The surface this nanobody covers is a stretch of neighbouring helices on a Solanum protein with a pectinesterase inhibitor domain. It mixes greasy side chains with polar and charged ones.

Target: MSLLKSGSANATATLEYLNQGNPKNASAESRASCFEGYRVASINLNHSIGQFKEKNIPEVAREVVVANGFISTCEEYQIEDATILSSYHYINDICQKVLKQIRNKLL

Starting binder: EVQLQASGGGFVQPGGSLRLSCAASGADFSNAGMGWFRQAPGKEREFVSAISWGSGPRHYYADSVKGRFTISRDNSKNTVYLQMNSLRAEDTATYYCAWFGITRDFRLKFYWGQGTQVTVSS

Backbone model:
Amino acid sequence: MSLLKSGSANATATLEYLNQGNPKNASAESRASCFEGYRVASINLNHSIGQFKEKNIPEVAREVVVANGFISTCEEYQIEDATILSSYHYINDICQKVLKQIRNKLL
Amino acid sequence: EVQLQASGGGFVQPGGSLRLSCAASGADFSNAGMGWFRQAPGKEREFVSAISWGSGPRHYYADSVKGRFTISRDNSKNTVYLQMNSLRAEDTATYYCAWFGITRDFRLKFYWGQGTQVTVSS
């Protein structure tokens, strides 16, 4: 539960970072594409909080995988930025930890 | 190791249609999402569409393709499709298939396939 909230909050903060024109060394197209990836990740992680409370564990797993997939697309744009890289690793680690916690419930 | 085989690209006039296919092998397709990205010459790779899994999969589209492109999947063939209608010159790009899912040891993985060229020109 707290992991999903932390991941959602980080994705939202990353959206704000990108929306402010950061990183300045990236093209507008790369920032916009990366923004869309984190927007989808934020939506999925936030929705998964309710799905976890309702014990819809297959949906939690699906939403965590989708969130991780979309932040991974931002890494393909070759943006060299410490904030973006930190956000990616933070959310990726959260997604992995959530999957480990729910592993036995996905039978 | 996941292998992705994209096909269906080609040359088409503006307003025309193409259907892209991407077959996945080497992984359990039923617990993975698939997607499409594209890269035009001189531009960065950009998201086009993605589809999750399950009996009611979710569909994702970039704003630039909403209403014109439709993503779908056939789990019995481990294949994702992108139906592209009302094609425009700006849709010209190499289209890449992506797989994102979890392995049997619950590791998150993201794989790219080879690209297929779509050229929209009169």

All structures and binding effects here are computed, not measured at the bench. Residues are numbered sequentially along each chain, without an antibody numbering scheme. Each candidate modifies the template, meaning the best design so far. Initially, the binder's CDR2 and CDR3 loops and its framework make the contacts.

## Candidate 1

Q: How does the S30T, N31Y variant stack up against the template on predicted binding?

A: Ahead, so it becomes the template. Neither CDR1 position had a steady contact. Thr30 still has none, but Tyr31 reaches the target's Leu106, suggesting that the larger ring adds useful hydrophobic packing.

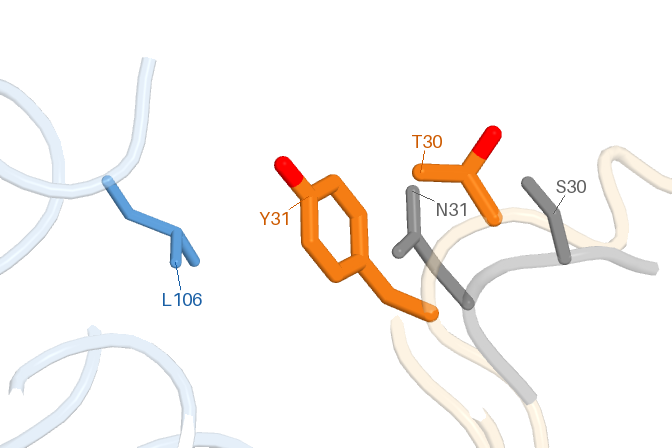
S30T and N31Y near target Leu106, with old side chains gray, new ones orange and target residues blue. Dashes in these pictures mark polar contacts in a single prediction; the text follows the consensus of the predictions, so the two can differ.

## Candidate 2

Q: What happens to binding when the binder carries A50W and R107S?

A: It is predicted to deteriorate. Binder position 50 meets target Phe70 either way, and 107 still only grazes target Gln96. Elsewhere, CDR3 loses its backbone hydrogen bonds to Gln96, perhaps because the bulky tryptophan shifts the fit.

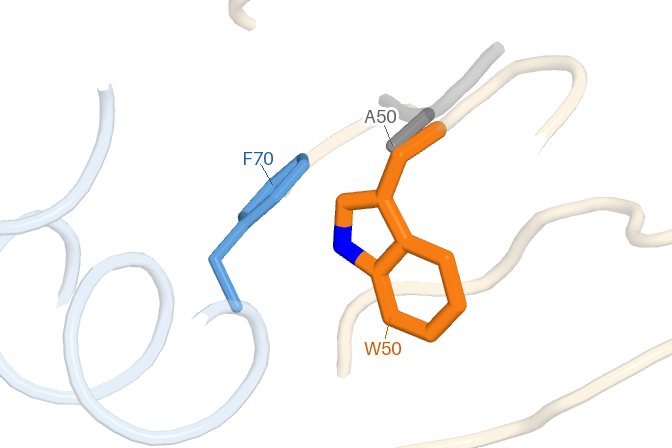
A50W beside target Phe70.

## Candidate 3

Q: Do F100V and I102F make this binder stickier?

A: No, less sticky in the prediction. In CDR3, the smaller Val100 trades target Val66 for Val65, while Phe102 trades target Val65 for Leu106. CDR2 also loses packing on target Arg62. Both replacements are hydrophobic, so shape may be the problem.

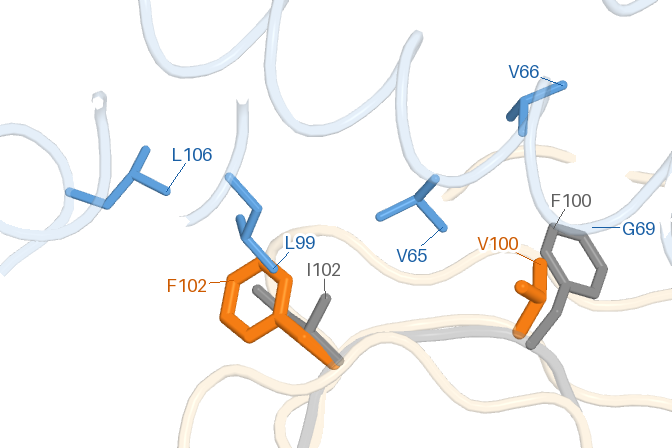
F100V and I102F with target Val65, Val66, Gly69, Leu99 and Leu106.

## Candidate 4

Q: Would P57L and F106Y help or hurt the interaction?

A: Neither, really, as modelled, so the template stays. Binder position 57 contributes little either way. Tyr106 loses target Leu99 but keeps Arg103, Leu106 and the backbone hydrogen bond to Gln96, so a similar ring does similar work.

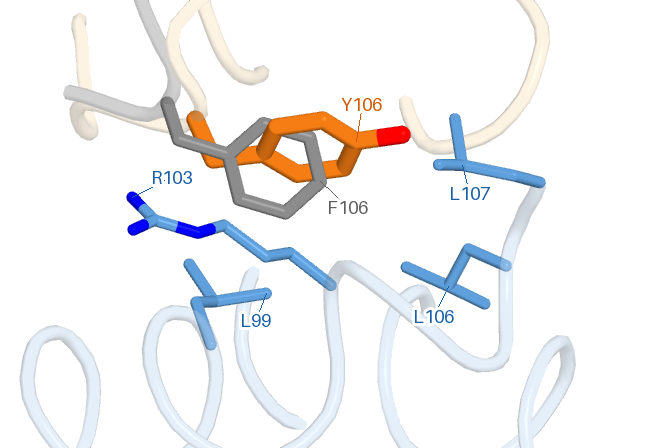
F106Y with target Leu99, Arg103 and Leu106.

## Candidate 5

Q: What do A32S, R107T, L108P and F110H do to the strength of the complex?

A: They are predicted to strengthen it, and all are carried forward. The binder's His110 replaces packing on target Gly69 and Ser72 with a hydrogen bond to Glu76, which phenylalanine cannot offer. Pro108 keeps target Asn68, Gln96 and Leu99, though proline cannot donate the old backbone hydrogen bond.

Ser32 and Thr107 barely participate, but binder Thr30 and Tyr31 gain contacts around target Arg62. No single change can claim the credit.

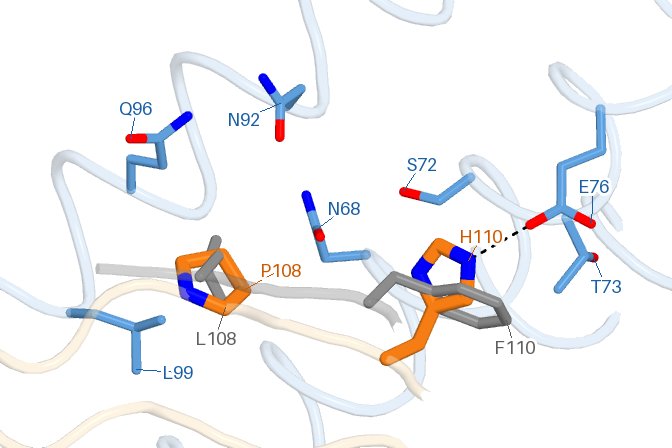
L108P and F110H with target Asn68, Glu76, Gln96 and Leu99.

## Candidate 6

Q: If we introduce R58K, G101L, D105Y and F106L, should we expect improvement?

A: No, expect a decline. In CDR2, Arg58 forms salt bridges with target Glu59 and Glu63 and hydrogen bonds with Asn44 and His47. Lysine keeps only His47, plausibly because it lacks arginine's broad, branched tip. Binder Leu106 also loses target Leu106, while positions 101 and 105 stay peripheral.

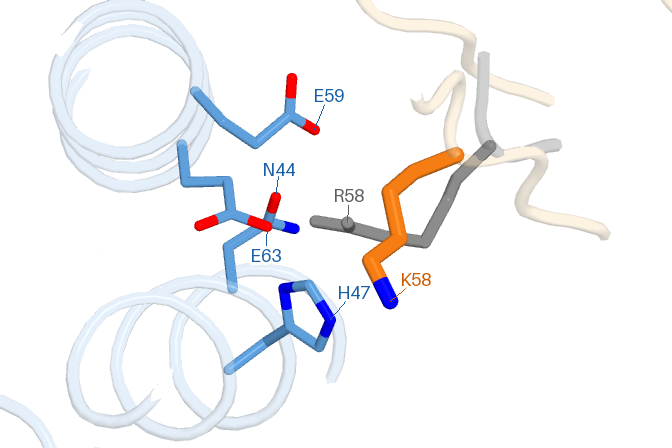
R58K with target Asn44, His47, Glu59 and Glu63.

## Candidate 7

Q: Where does the R58L, H110Q variant stand against the template?

A: Behind it in predicted binding. The binder's nonpolar Leu58 keeps none of arginine's contacts, and Gln110 drops the hydrogen bond to target Glu76, as does framework Trp112. Either site's lost polar pairing could explain the decline.

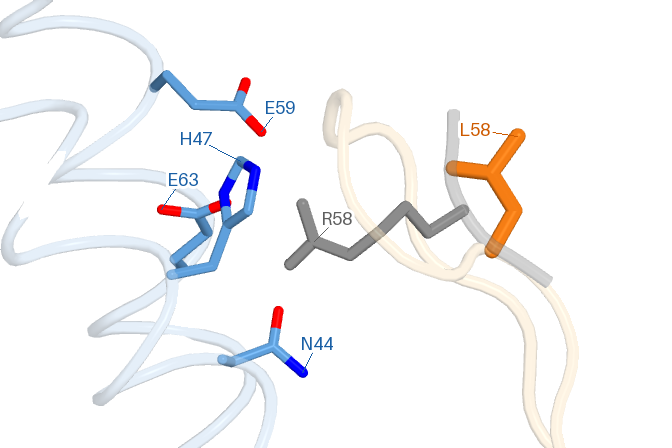
R58L with target Asn44, His47, Glu59 and Glu63.

## Candidate 8

Q: How does binding respond to F100S and H110Y?

A: It is predicted to deteriorate sharply. The binder's Phe100 covers target Gly69, Phe70 and Thr73, whereas serine offers just a hydrogen bond to the target's Val65 backbone. Tyr110 lies against target Glu76 without hydrogen bonding to it. Uncovering the greasy patch is a likely cost.

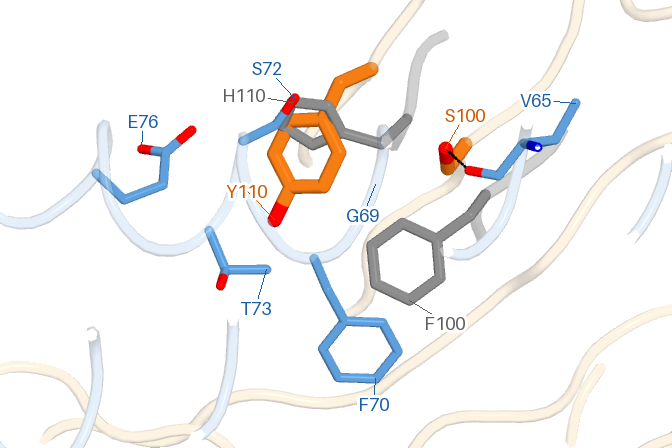
F100S and H110Y with target Val65, Gly69, Phe70, Thr73 and Glu76.

## Candidate 9

Q: Is the binder stickier with S32R and G33R?

A: No, far less sticky by prediction, and the model finds no convincing placement. The small CDR1 originals skim target Arg62, Val65 and Val66. Two long, positive side chains may crowd that surface and repel Arg62.

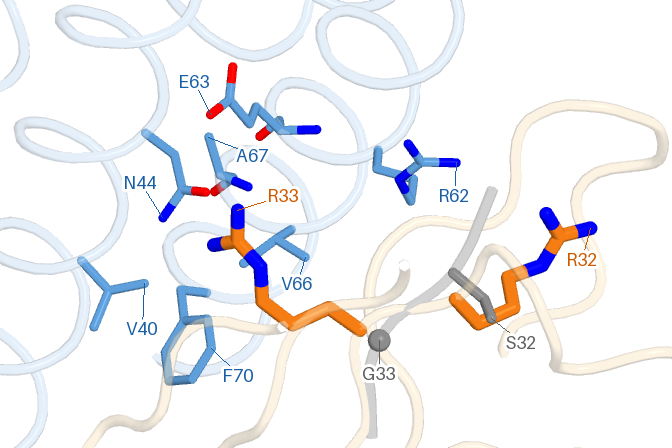
S32R and G33R, laid onto the template's pose, near target Arg62, Glu63 and Val66.

## Candidate 10

Q: Would G54R and F106L help or hurt?

A: Hurt, and heavily, in the model. Where CDR2's glycine only brushes target Arg62, Arg54 presses a like charge against it. Binder Leu106 keeps target Arg103 but again loses target Leu106. Repulsion and thinner packing may both contribute.

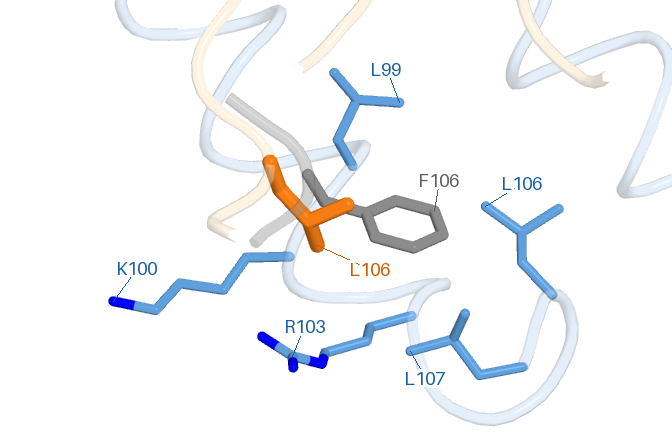
F106L with target Leu99, Arg103 and Leu106.

## Candidate 11

Q: What do Y31V, A50F, G54W and F100W do to the complex?

A: They greatly weaken it, according to the prediction. The binder's Tyr31 spans target Pro58, Ala61, Arg62 and Leu106, and valine reaches none of them. Phe50 makes poorer contact with target Phe70 than alanine did. Trp54 gains packing on target Arg62 and Trp100 keeps phenylalanine's partners, but these apparently cannot compensate.

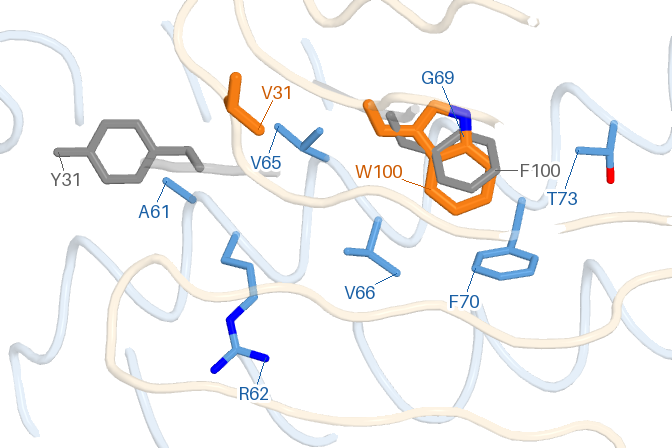
F100W and Y31V with target Ala61, Arg62, Gly69, Phe70 and Thr73.

## Candidate 12

Q: Should we expect S32Q and F106Y to improve the binder?

A: No, expect a steep decline. Gln32, like serine, only skims the target near Arg62, and Tyr106 trades target Leu106 for Leu99 and Ile102. The contacts don't explain such a drop. F106Y looked tolerable in an earlier template, which casts tentative suspicion on the larger residue at 32.

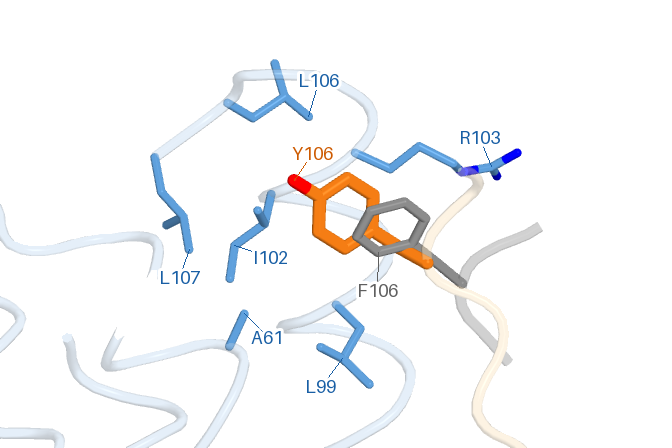
F106Y with target Leu99, Ile102, Arg103 and Leu106.

## Candidate 13

Q: How does the Y31L, R58D, F106L, P108A variant compare with the template?

A: It falls behind in predicted binding. The binder's Leu31 holds only target Pro58, and Asp58, now negative beside target glutamates, loses all steady contact. In CDR3, Leu106 misses target Leu106, and Ala108 gives up target Gln96 and Leu99 while gaining Val65. The cost may be shared.

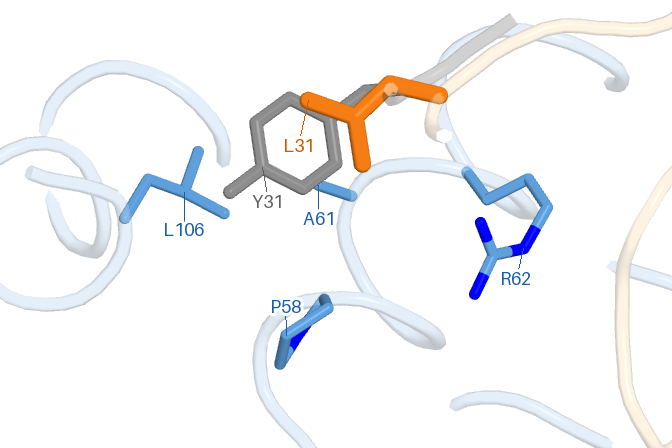
Y31L with target Pro58, Ala61, Arg62 and Leu106.

## Candidate 14

Q: What happens to binding with Y31K and F106Y?

A: The model says it deteriorates greatly. Binder Lys31 keeps none of tyrosine's contacts, and neighbouring Thr30 loses its backbone hydrogen bond to target Arg62. Tyr106 retains its partners and adds target Leu99, so the missing ring at 31 is the likelier cause.

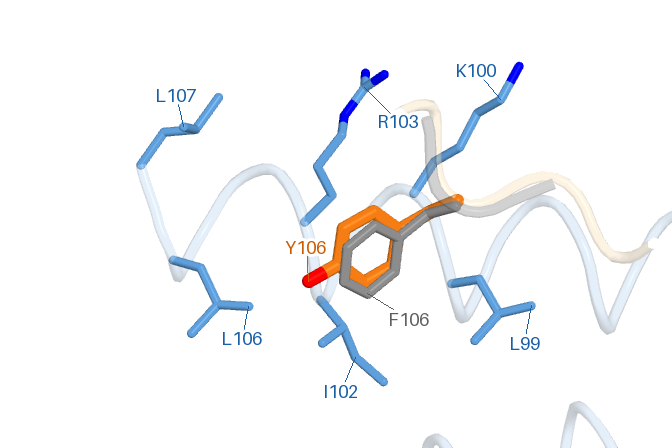
F106Y with target Leu99, Arg103 and Leu106.

## Candidate 15

Q: Do S55P and T103D make the binder stickier?

A: Yes, stickier in the prediction, and this becomes the template. Neither original has a steady contact; Pro55 just grazes target Arg62, and Asp103 remains unengaged. Framework Phe37 and Phe47 gain packing on target Phe70 and Val40, respectively. Proline might stiffen CDR2, but the contacts offer no direct explanation.

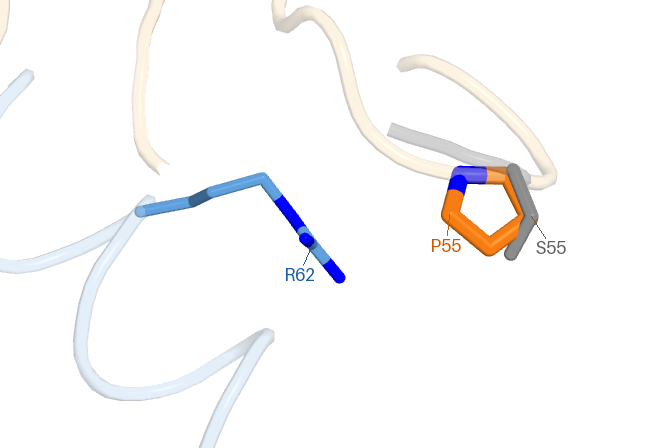
S55P near target Arg62.

## Candidate 16

Q: Would Y31S and G33D help or hurt the interaction?

A: They are predicted to hurt severely, leaving no reliable pose. Serine removes the binder's ring from the target patch around Pro58, while aspartate may force a charge against greasy target Val66, which glycine only brushed.

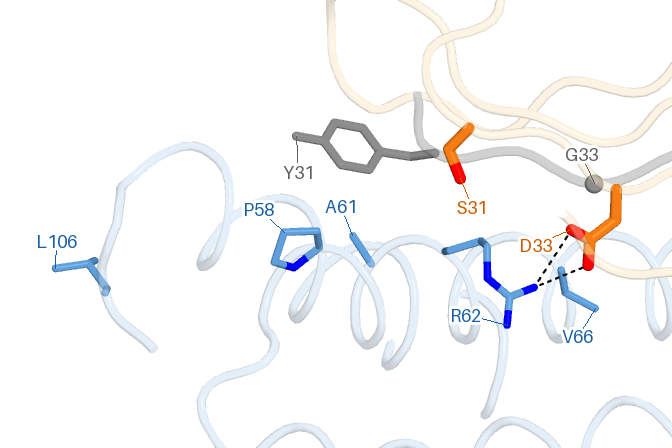
Y31S and G33D with target Pro58, Ala61, Arg62, Val66 and Leu106.

## Candidate 17

Q: What do Y31D and P108L do to the strength of the complex?

A: They weaken it greatly, as computed. Restoring binder Leu108 recovers target Val65, Cys95 and the backbone hydrogen bond to Gln96. Yet Asp31 loses all of tyrosine's packing, which probably outweighs those gains.

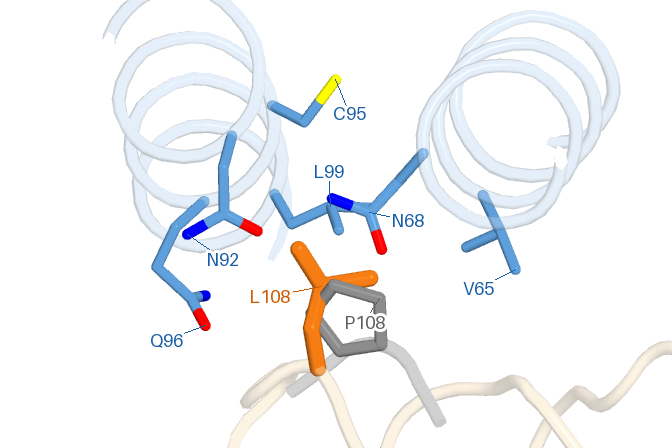
P108L with target Val65, Asn68, Cys95, Gln96 and Leu99.

## Candidate 18

Q: If we introduce G56K and K109L, should we expect the binder to improve?

A: Yes, improvement is expected, and both are kept. Neither loop position contacts the target steadily, before or after. Some contacts even disappear, including binder His110's hydrogen bond to target Glu76, so the gain is unexplained.

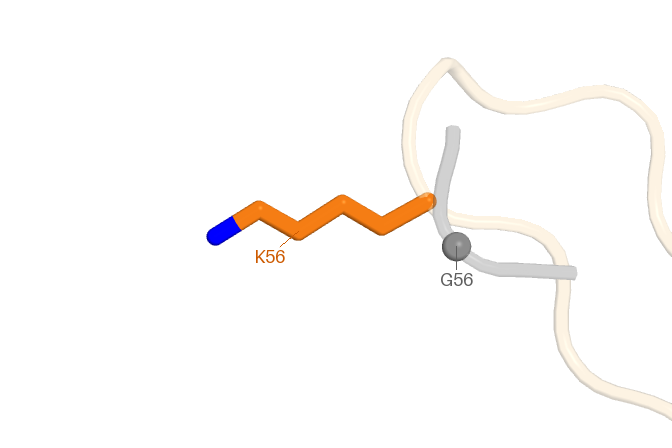
G56K, with no target residue close enough to draw.

## What this target wants

Candidate 18 is the best design overall, with a confidently modelled interface and predicted binding far better than the start. It carries the changes from candidates 1, 5, 15 and 18.

Final binder: EVQLQASGGGFVQPGGSLRLSCAASGADFTYSGMGWFRQAPGKEREFVSAISWGPKPRHYYADSVKGRFTISRDNSKNTVYLQMNSLRAEDTATYYCAWFGIDRDFTPLHYWGQGTQVTVSS

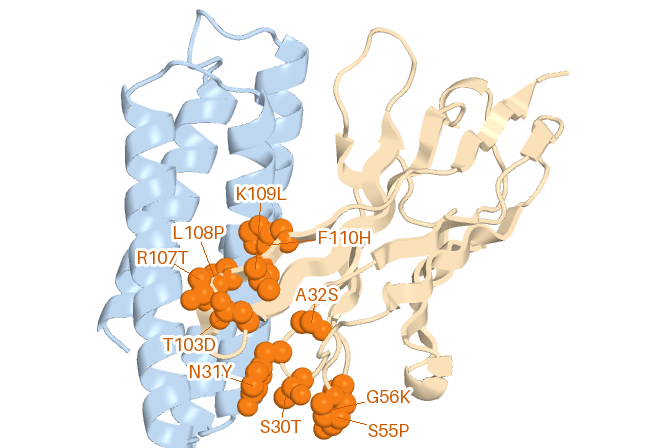
The final complex, target pale blue and binder pale orange, with changed side chains as orange spheres.

The predictions favor aromatic binder side chains at three sites: Tyr31 on target Pro58, Ala61 and Arg62; Phe100 on target Gly69 and Phe70; and Phe106 on target Leu99, Arg103 and Leu106. Binder Ile102 and Pro108 add nonpolar packing on target Leu99, while framework Phe37, Phe47 and Tyr60 cover the patch around target Val40 and Phe70.

At polar sites, they favor binder Arg58 and His110, which end up hydrogen bonding to target His47 and Asn68, respectively. Framework Arg45 and Trp112 pair with target Glu76.

They disfavor removing those three rings, enlarging the small binder residues at 32, 33, 50 and 54, and placing positive charge against target Arg62. Because the changes always came in groups, these preferences remain inferences.